A binder for this site on the MIP18 family-like domain-containing protein has to cover a stretch of beta strands and loops rich in aspartate and glutamate. Those side chains are well solvated, so covering them means replacing the water they lose with suitable partners. The binder here is a nanobody.

Target sequence: MAEITKEQVLKVLERVNDPELRVNIVDLGLVYDVEITEDNNVGIDMTLTYPGCPIGPLIQMQVEAALKSIPGVNQVDVRFVWDPPWTPDRMSERLKKARQMGLI

Starting nanobody: EVQLVESGGGLVQPGGSLTLSCAASGFTVSDYRMAWYRQAPGKKRELVAYIWHTGITYYMKSVKGRFTISRDNAKNSVYLQMNSLRAEDTAVYYCAAAYTLRRVDYWGQGTLVTVSS

Modelled complex:
Amino acid sequence: MAEITKEQVLKVLERVNDPELRVNIVDLGLVYDVEITEDNNVGIDMTLTYPGCPIGPLIQMQVEAALKSIPGVNQVDVRFVWDPPWTPDRMSERLKKARQMGLI
Amino acid sequence: EVQLVESGGGLVQPGGSLTLSCAASGFTVSDYRMAWYRQAPGKKRELVAYIWHTGITYYMKSVKGRFTISRDNAKNSVYLQMNSLRAEDTAVYYCAAAYTLRRVDYWGQGTLVTVSS
Repeated sequence: MAEITKEQVLKVLERVNDPELRVNIVDLGLVYDVEITEDNNVGIDMTLTYPGCPIGPLIQMQVEAALKSIPGVNQVDVRFVWDPPWTPDRMSERLKKARQMGLI
Repeated sequence: EVQLVESGGGLVQPGGSLTLSCAASGFTVSDYRMAWYRQAPGKKRELVAYIWHTGITYYMKSVKGRFTISRDNAKNSVYLQMNSLRAEDTAVYYCAAAYTLRRVDYWGQGTLVTVSS
């Protein structure tokens, strides 16, 4: 029996980019928490780089679509959360290094 | 001031039914992940059911098919309909509210349900 895992969820979410920064939402540190229930419902707490970002609904739709592509996923719940506020320190180490080197 | 006030607990015979109510003040229940927990004497508190802000519901295995969680946004309240009650359902039932997946933000004081002949 194939279980849905947090690793699998995060891997799929790497397909979703912030369209302004052209970086996936996982590397940006926008995904705060993942929960997978026994019934294969997937809950996502995520944020945006600032509250009121106009691309939020688009990103939410893309996250929902990506998660529903996982075989066995039942329902998907995405919630934008603002505490703690996002900061650049939440970016992946790979992304932080690239920014320090001027590559992005 | 945030409050969660449970009601509807009591003594009921096996096979009977009860409806628990949780009236919330200080926040809007439809913005939160709402849940019922229970704690039997000498046991750890356990999740019974939840209803997320999107309407997604979950039930622990032993109550699935017997219990129904619901939400009334106009009354800012959450309910647990408990049917076909068994002795092992005896516990203090707590209403809980969580905004994020990481923690429960608010707990009620609990309402006792006793299932006994």

The structures and all effects on binding are a prediction model's presumably sensible guesses, and none is measured. Numbering runs sequentially along each chain rather than by an antibody scheme. Each variant is made from and compared with the current lead, initially the starting nanobody.

H to N at position 53, in CDR2, gives a poorer predicted binder. The histidine hydrogen bonds to target D77 and R79 and rests against R79. Asparagine may reproduce that arrangement badly, but the variant cannot be placed reliably on the target, so this is only an inference.

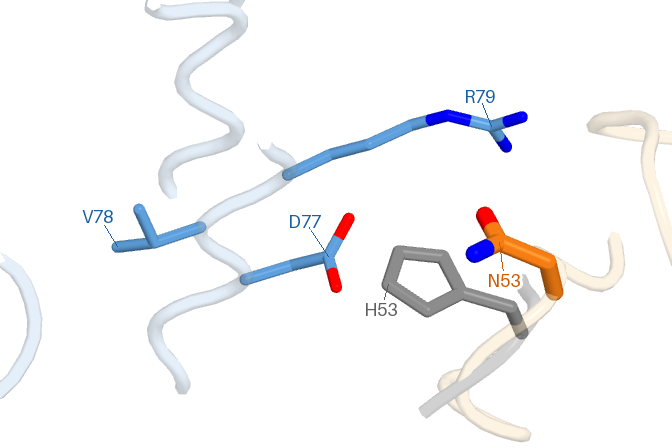
H to N at position 53 near target D77, V78 and R79, with the old side chain gray, the new one orange and target residues blue. Each close-up shows one of several predicted models, with close polar atoms joined by dashes; some don't hold up in repeat predictions, and the text doesn't count them.

With I to Q at position 56, predicted binding is reduced. This CDR2 isoleucine lies against target N41, Q75 and D77, a reminder that polar residues also offer surface to pack on. The glutamine complex is uncertain, though a flexible, polar side chain plausibly makes a worse cover.

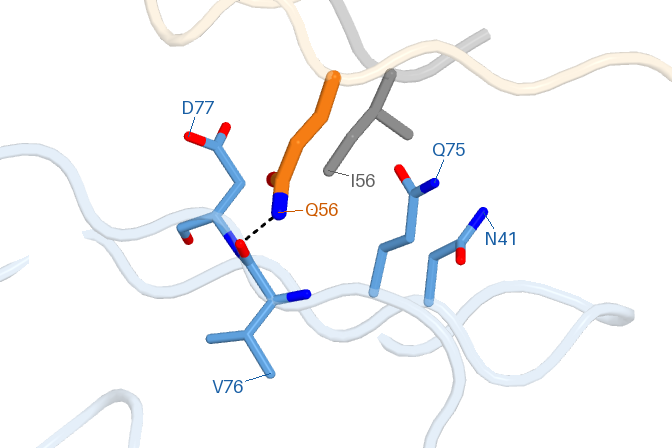
I to Q at position 56, with target N41, Q75, V76 and D77.

Next door, T to A at position 57 is predicted to be harmful. The threonine only grazes target N41, and the alanine variant has no dependable binding geometry, so the contacts do not explain the loss.

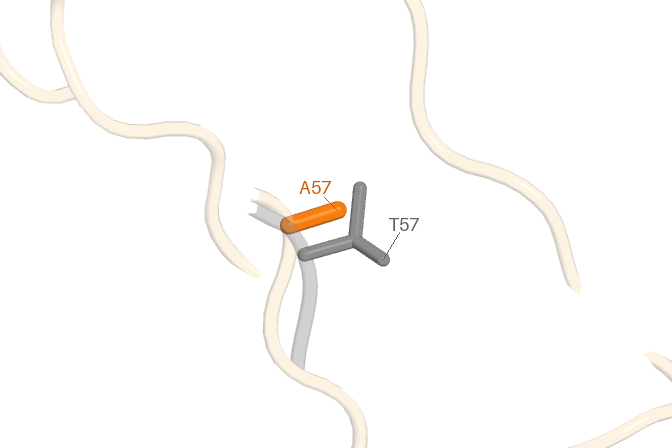
T to A at position 57, with no target residue near enough to draw.

Y to N at position 58 improves predicted binding and becomes the current lead. The tyrosine contacts and hydrogen bonds to target E38, whereas asparagine sits against target T37, and binder W52 gains contact with target V42. The smaller residue may let CDR2 settle against the strands in a way that outweighs the lost hydrogen bond.

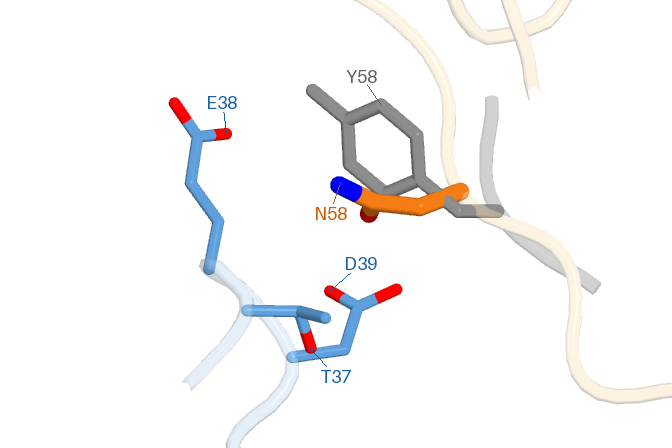
Y to N at position 58, beside target T37, E38 and D39.

A to S at position 98 leaves predicted binding essentially unchanged and is not kept. Neither residue makes lasting contact with the target from this CDR3 position, so the added hydroxyl has no evident partner there.

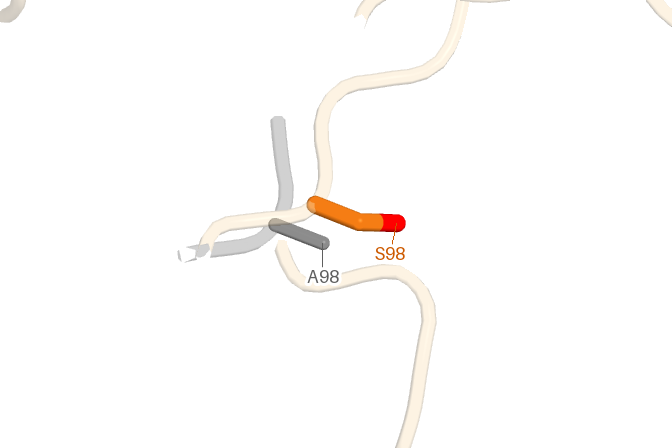
A to S at position 98, with no target residue in drawing range.

R to Y at position 33 makes a much poorer predicted binder. This CDR1 arginine forms salt bridges with target D45 and D77, despite lying near the positive target R79. No trustworthy complex emerges with tyrosine, but a neutral ring cannot supply those charge pairs, which is the likely cost.

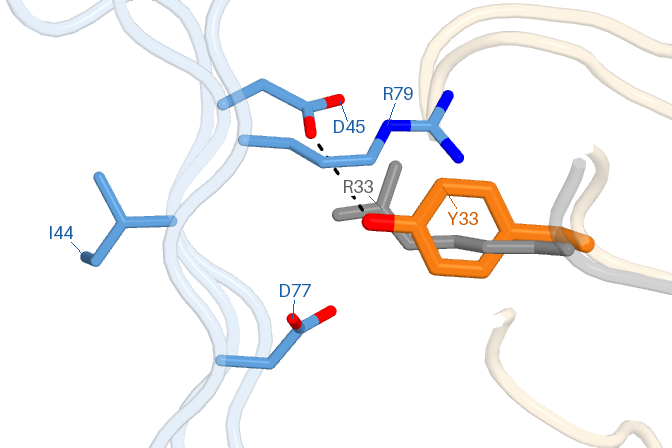
R to Y at position 33, with target I44, D45, D77 and R79.

Combining H to S at position 53, N to H at position 58 and T to H at position 100 is predicted to be harmless but no gain, so the current lead stays. Binder S53 keeps a hydrogen bond to target R79 without the packing, and H58 touches target E38 instead of T37. Binder H100 meets target V81 and hydrogen bonds to the backbone of target D83. CDR3 gains other hydrogen bonds while binder Y50 and R102 lose some packing, so gains and losses may cancel.

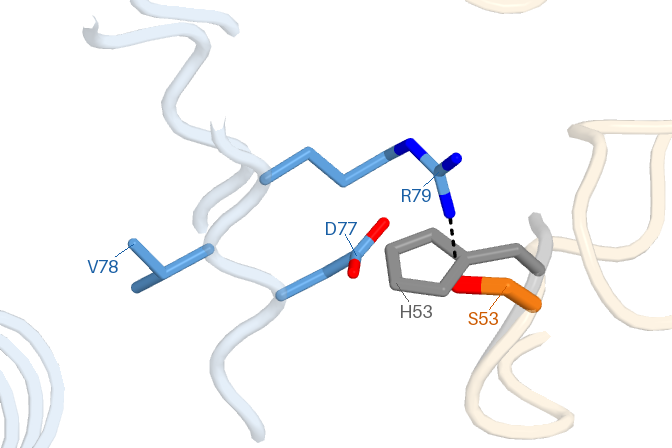
H to S at position 53, with target D77, V78 and R79.

After Y to K at position 99, predicted binding is sharply reduced. The CDR3 tyrosine lies against target R79 and V81 and hydrogen bonds to R79. Where the lysine variant would sit is unclear, but it gives up a broad ring and probably brings a positive charge up to that arginine.

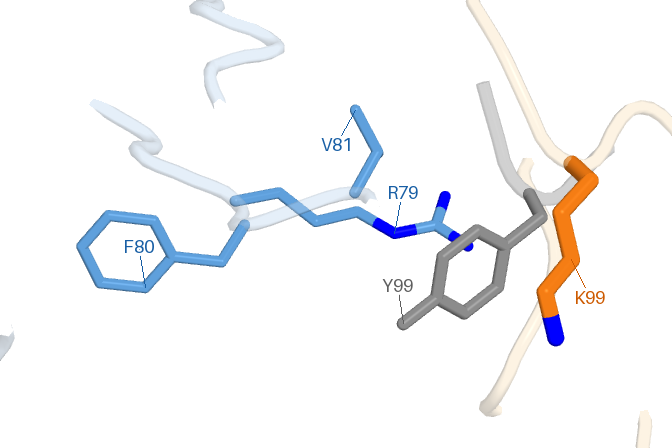
Y to K at position 99, near target R79, F80 and V81.

L to N at position 101 is a poorer predicted binder. The leucine spans target D33, V34, E35 and D45, and its backbone hydrogen bonds to D45. The model finds no convincing placement with asparagine, which is similar in shape but presumably too polar to replace that packing.

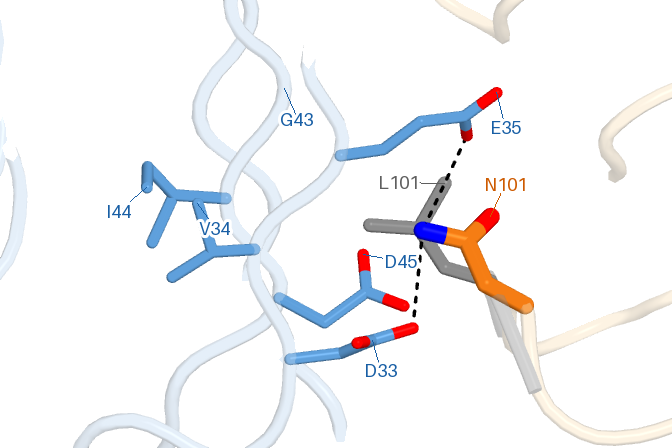
L to N at position 101, with target D33 to E35 and G43 to D45.

T to R at position 100 is predicted to be helpful and is carried forward. Threonine hardly reaches target D45 and V81. Arginine forms salt bridges with target D33 and D45, lies against target Y32 and V81, and hydrogen bonds to the backbone of target D83. Its length and charge appear to suit this acidic patch, even though binder R102 loses its own salt bridge to D33.

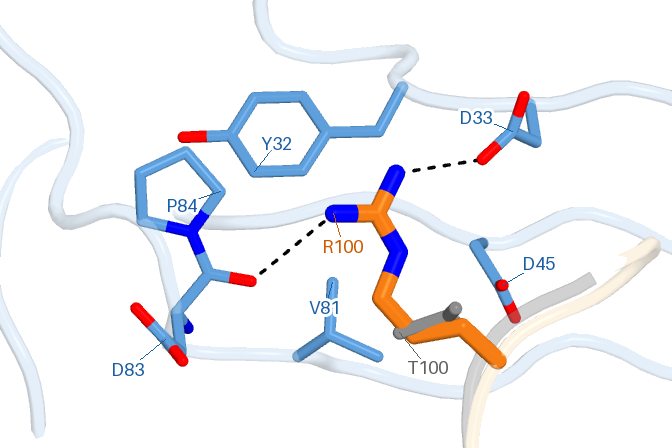
T to R at position 100, among target Y32, D33, D45, V81, D83 and P84.

Y to N at position 50 yields a better predicted binder, which takes over as the current lead. The tyrosine leans on target T37, while asparagine only brushes target E35. The gains appear nearby, where binder W52 contacts target N41, the binder T57 backbone hydrogen bonds to N41, and binder N58 hydrogen bonds to target T37. Less bulk may let CDR2 reseat, although binder H53 loses its hydrogen bond to target R79 and binder T54 its packing against target D77.

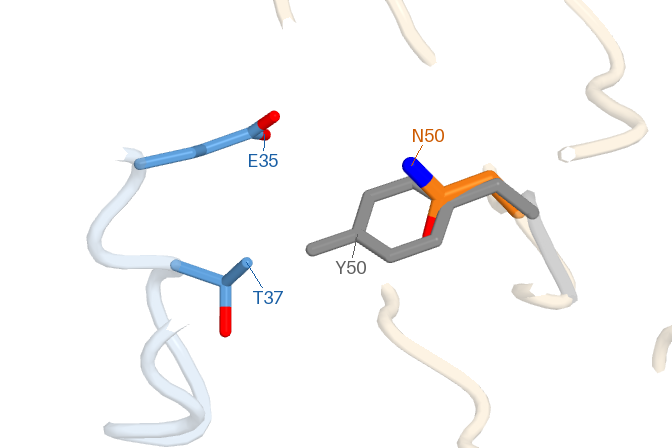
Y to N at position 50, with target E35 and T37.

Together, Y to W at position 32, H to D at position 53 and A to S at position 98 leave predicted binding about the same, and the set is not adopted. Binder W32 just reaches target R79, where the tyrosine has no steady contact, and S98 stays off the target. Binder D53 gains a salt bridge to target R79 but trades a hydrogen bond to target D77 for a close approach of like charges, which may offset it.

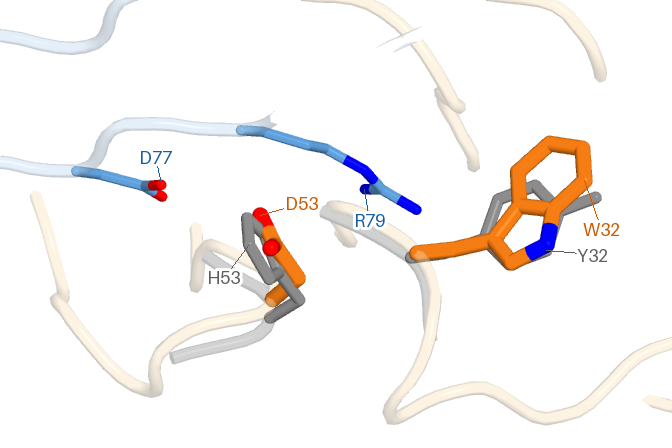
H to D at position 53 and Y to W at position 32, with target D77 and R79.

With Y to W at position 32, H to D at position 53 and Y to W at position 99, predicted binding is improved, and all three enter the current lead. Binder W32 and D53 behave as in the previous variant. Binder W99 keeps the tyrosine's packing and backbone hydrogen bond with target R79, while binder R33, T54 and R102 gain packing against target R79, D77 and E35, respectively. The larger ring may fit this spot better, though its own contacts do not show why.

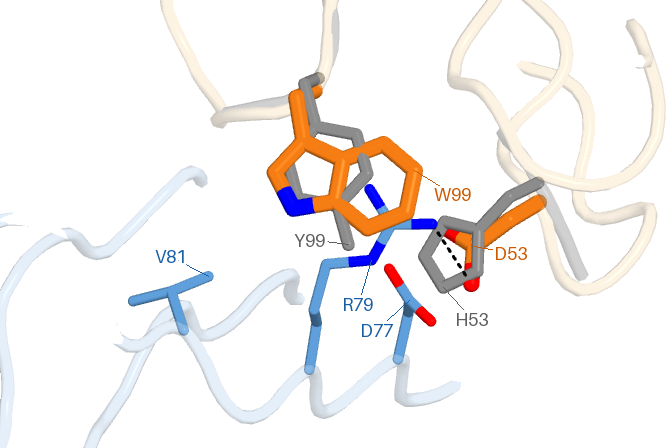
H to D at position 53 and Y to W at position 99, with target D77, R79 and V81.

On this background, A to S at position 98 makes no real difference to predicted binding, so alanine stays. Serine merely skims target R79, where alanine has no lasting contact. This variant differs from the earlier W32, D53 and S98 combination only at position 99, which points to W99 as the useful edit in that setting.

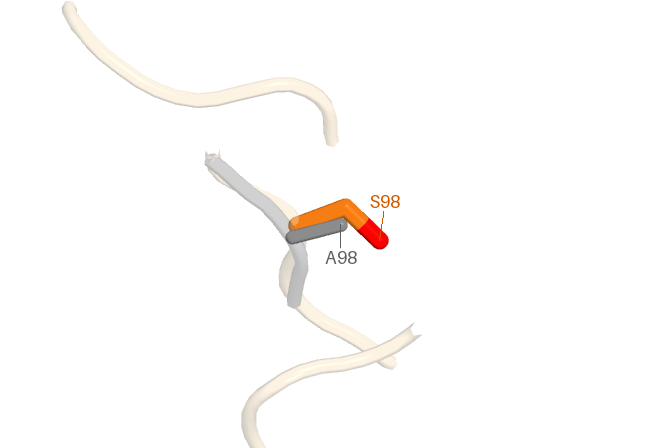
A to S at position 98, with no target residue close enough to show.

R to K at position 102 is predicted to be neutral and is left behind. The arginine pairs with target D33 and rests on target E35. Lysine instead hydrogen bonds to the backbone of target V34 and approaches the like-charged target K6, while binder I56 picks up target V76. The exchange seems roughly even.

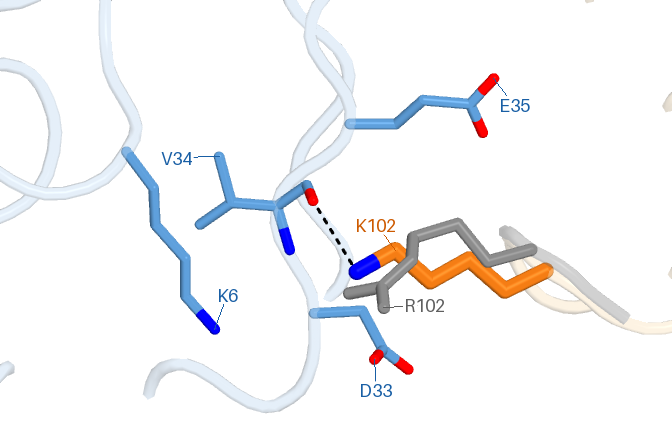
R to K at position 102, with target K6, D33, V34 and E35.

Making W to F at position 52, R to T at position 100 and L to F at position 101 at once greatly reduces predicted binding. Binder W52 stretches across target E35, T37, N41, V42, G43 and D77, of which phenylalanine retains only D77. Binder T100 keeps contact with target V81 but loses the arginine's salt bridges, while F101 preserves the leucine's contacts. CDR2 also loses backbone hydrogen bonds to target N41 and D39. Positions 52 and 100 are the likelier culprits, but this variant cannot separate the edits.

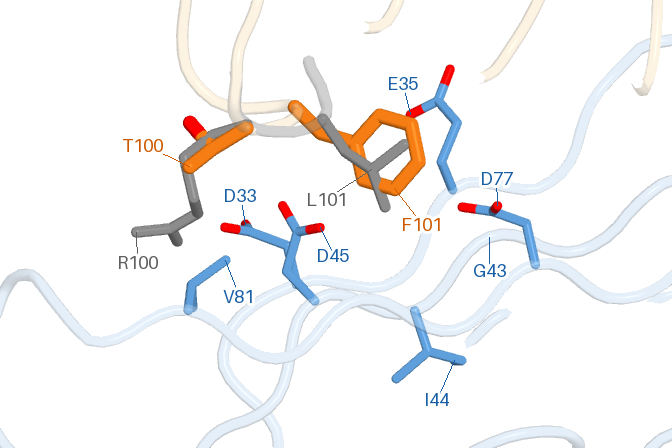
L to F at position 101 and R to T at position 100, with target residues including D33, E35, D45 and V81.

The best design overall carries W32, N50, D53, N58, W99 and R100. It is a far better predicted binder than the starting nanobody, and its interface is modelled with confidence.

Final sequence: EVQLVESGGGLVQPGGSLTLSCAASGFTVSDWRMAWYRQAPGKKRELVANIWDTGITNYMKSVKGRFTISRDNAKNSVYLQMNSLRAEDTAVYYCAAAWRLRRVDYWGQGTLVTVSS

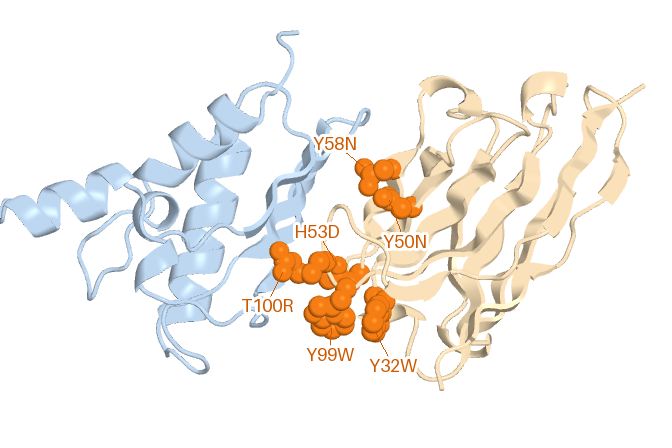
The final complex, with the target pale blue, the binder pale orange and side chains that differ from the start as orange spheres.

For this target, the predictions favor arginines at binder positions 33 and 100, which between them pair with target D33, D45 and D77. They also favor broad packing across the strands from binder W52, I56 and L101, and an aromatic residue at 99, apparently best as tryptophan, against target R79. In CDR2, asparagine is preferred to tyrosine at 50 and 58, and threonine to alanine at 57. Position 98 accepts alanine or serine, and 102 arginine or lysine. Position 53 takes aspartate or serine alongside other edits, although asparagine alone is predicted to hurt.

The predictions argue against polar amides at 56 and 101, tyrosine in place of R33, and shrinking 52 and 100 together. They also argue against lysine at 99: even on so acidic a surface, positive charge seems useful only where it can reach a suitable partner.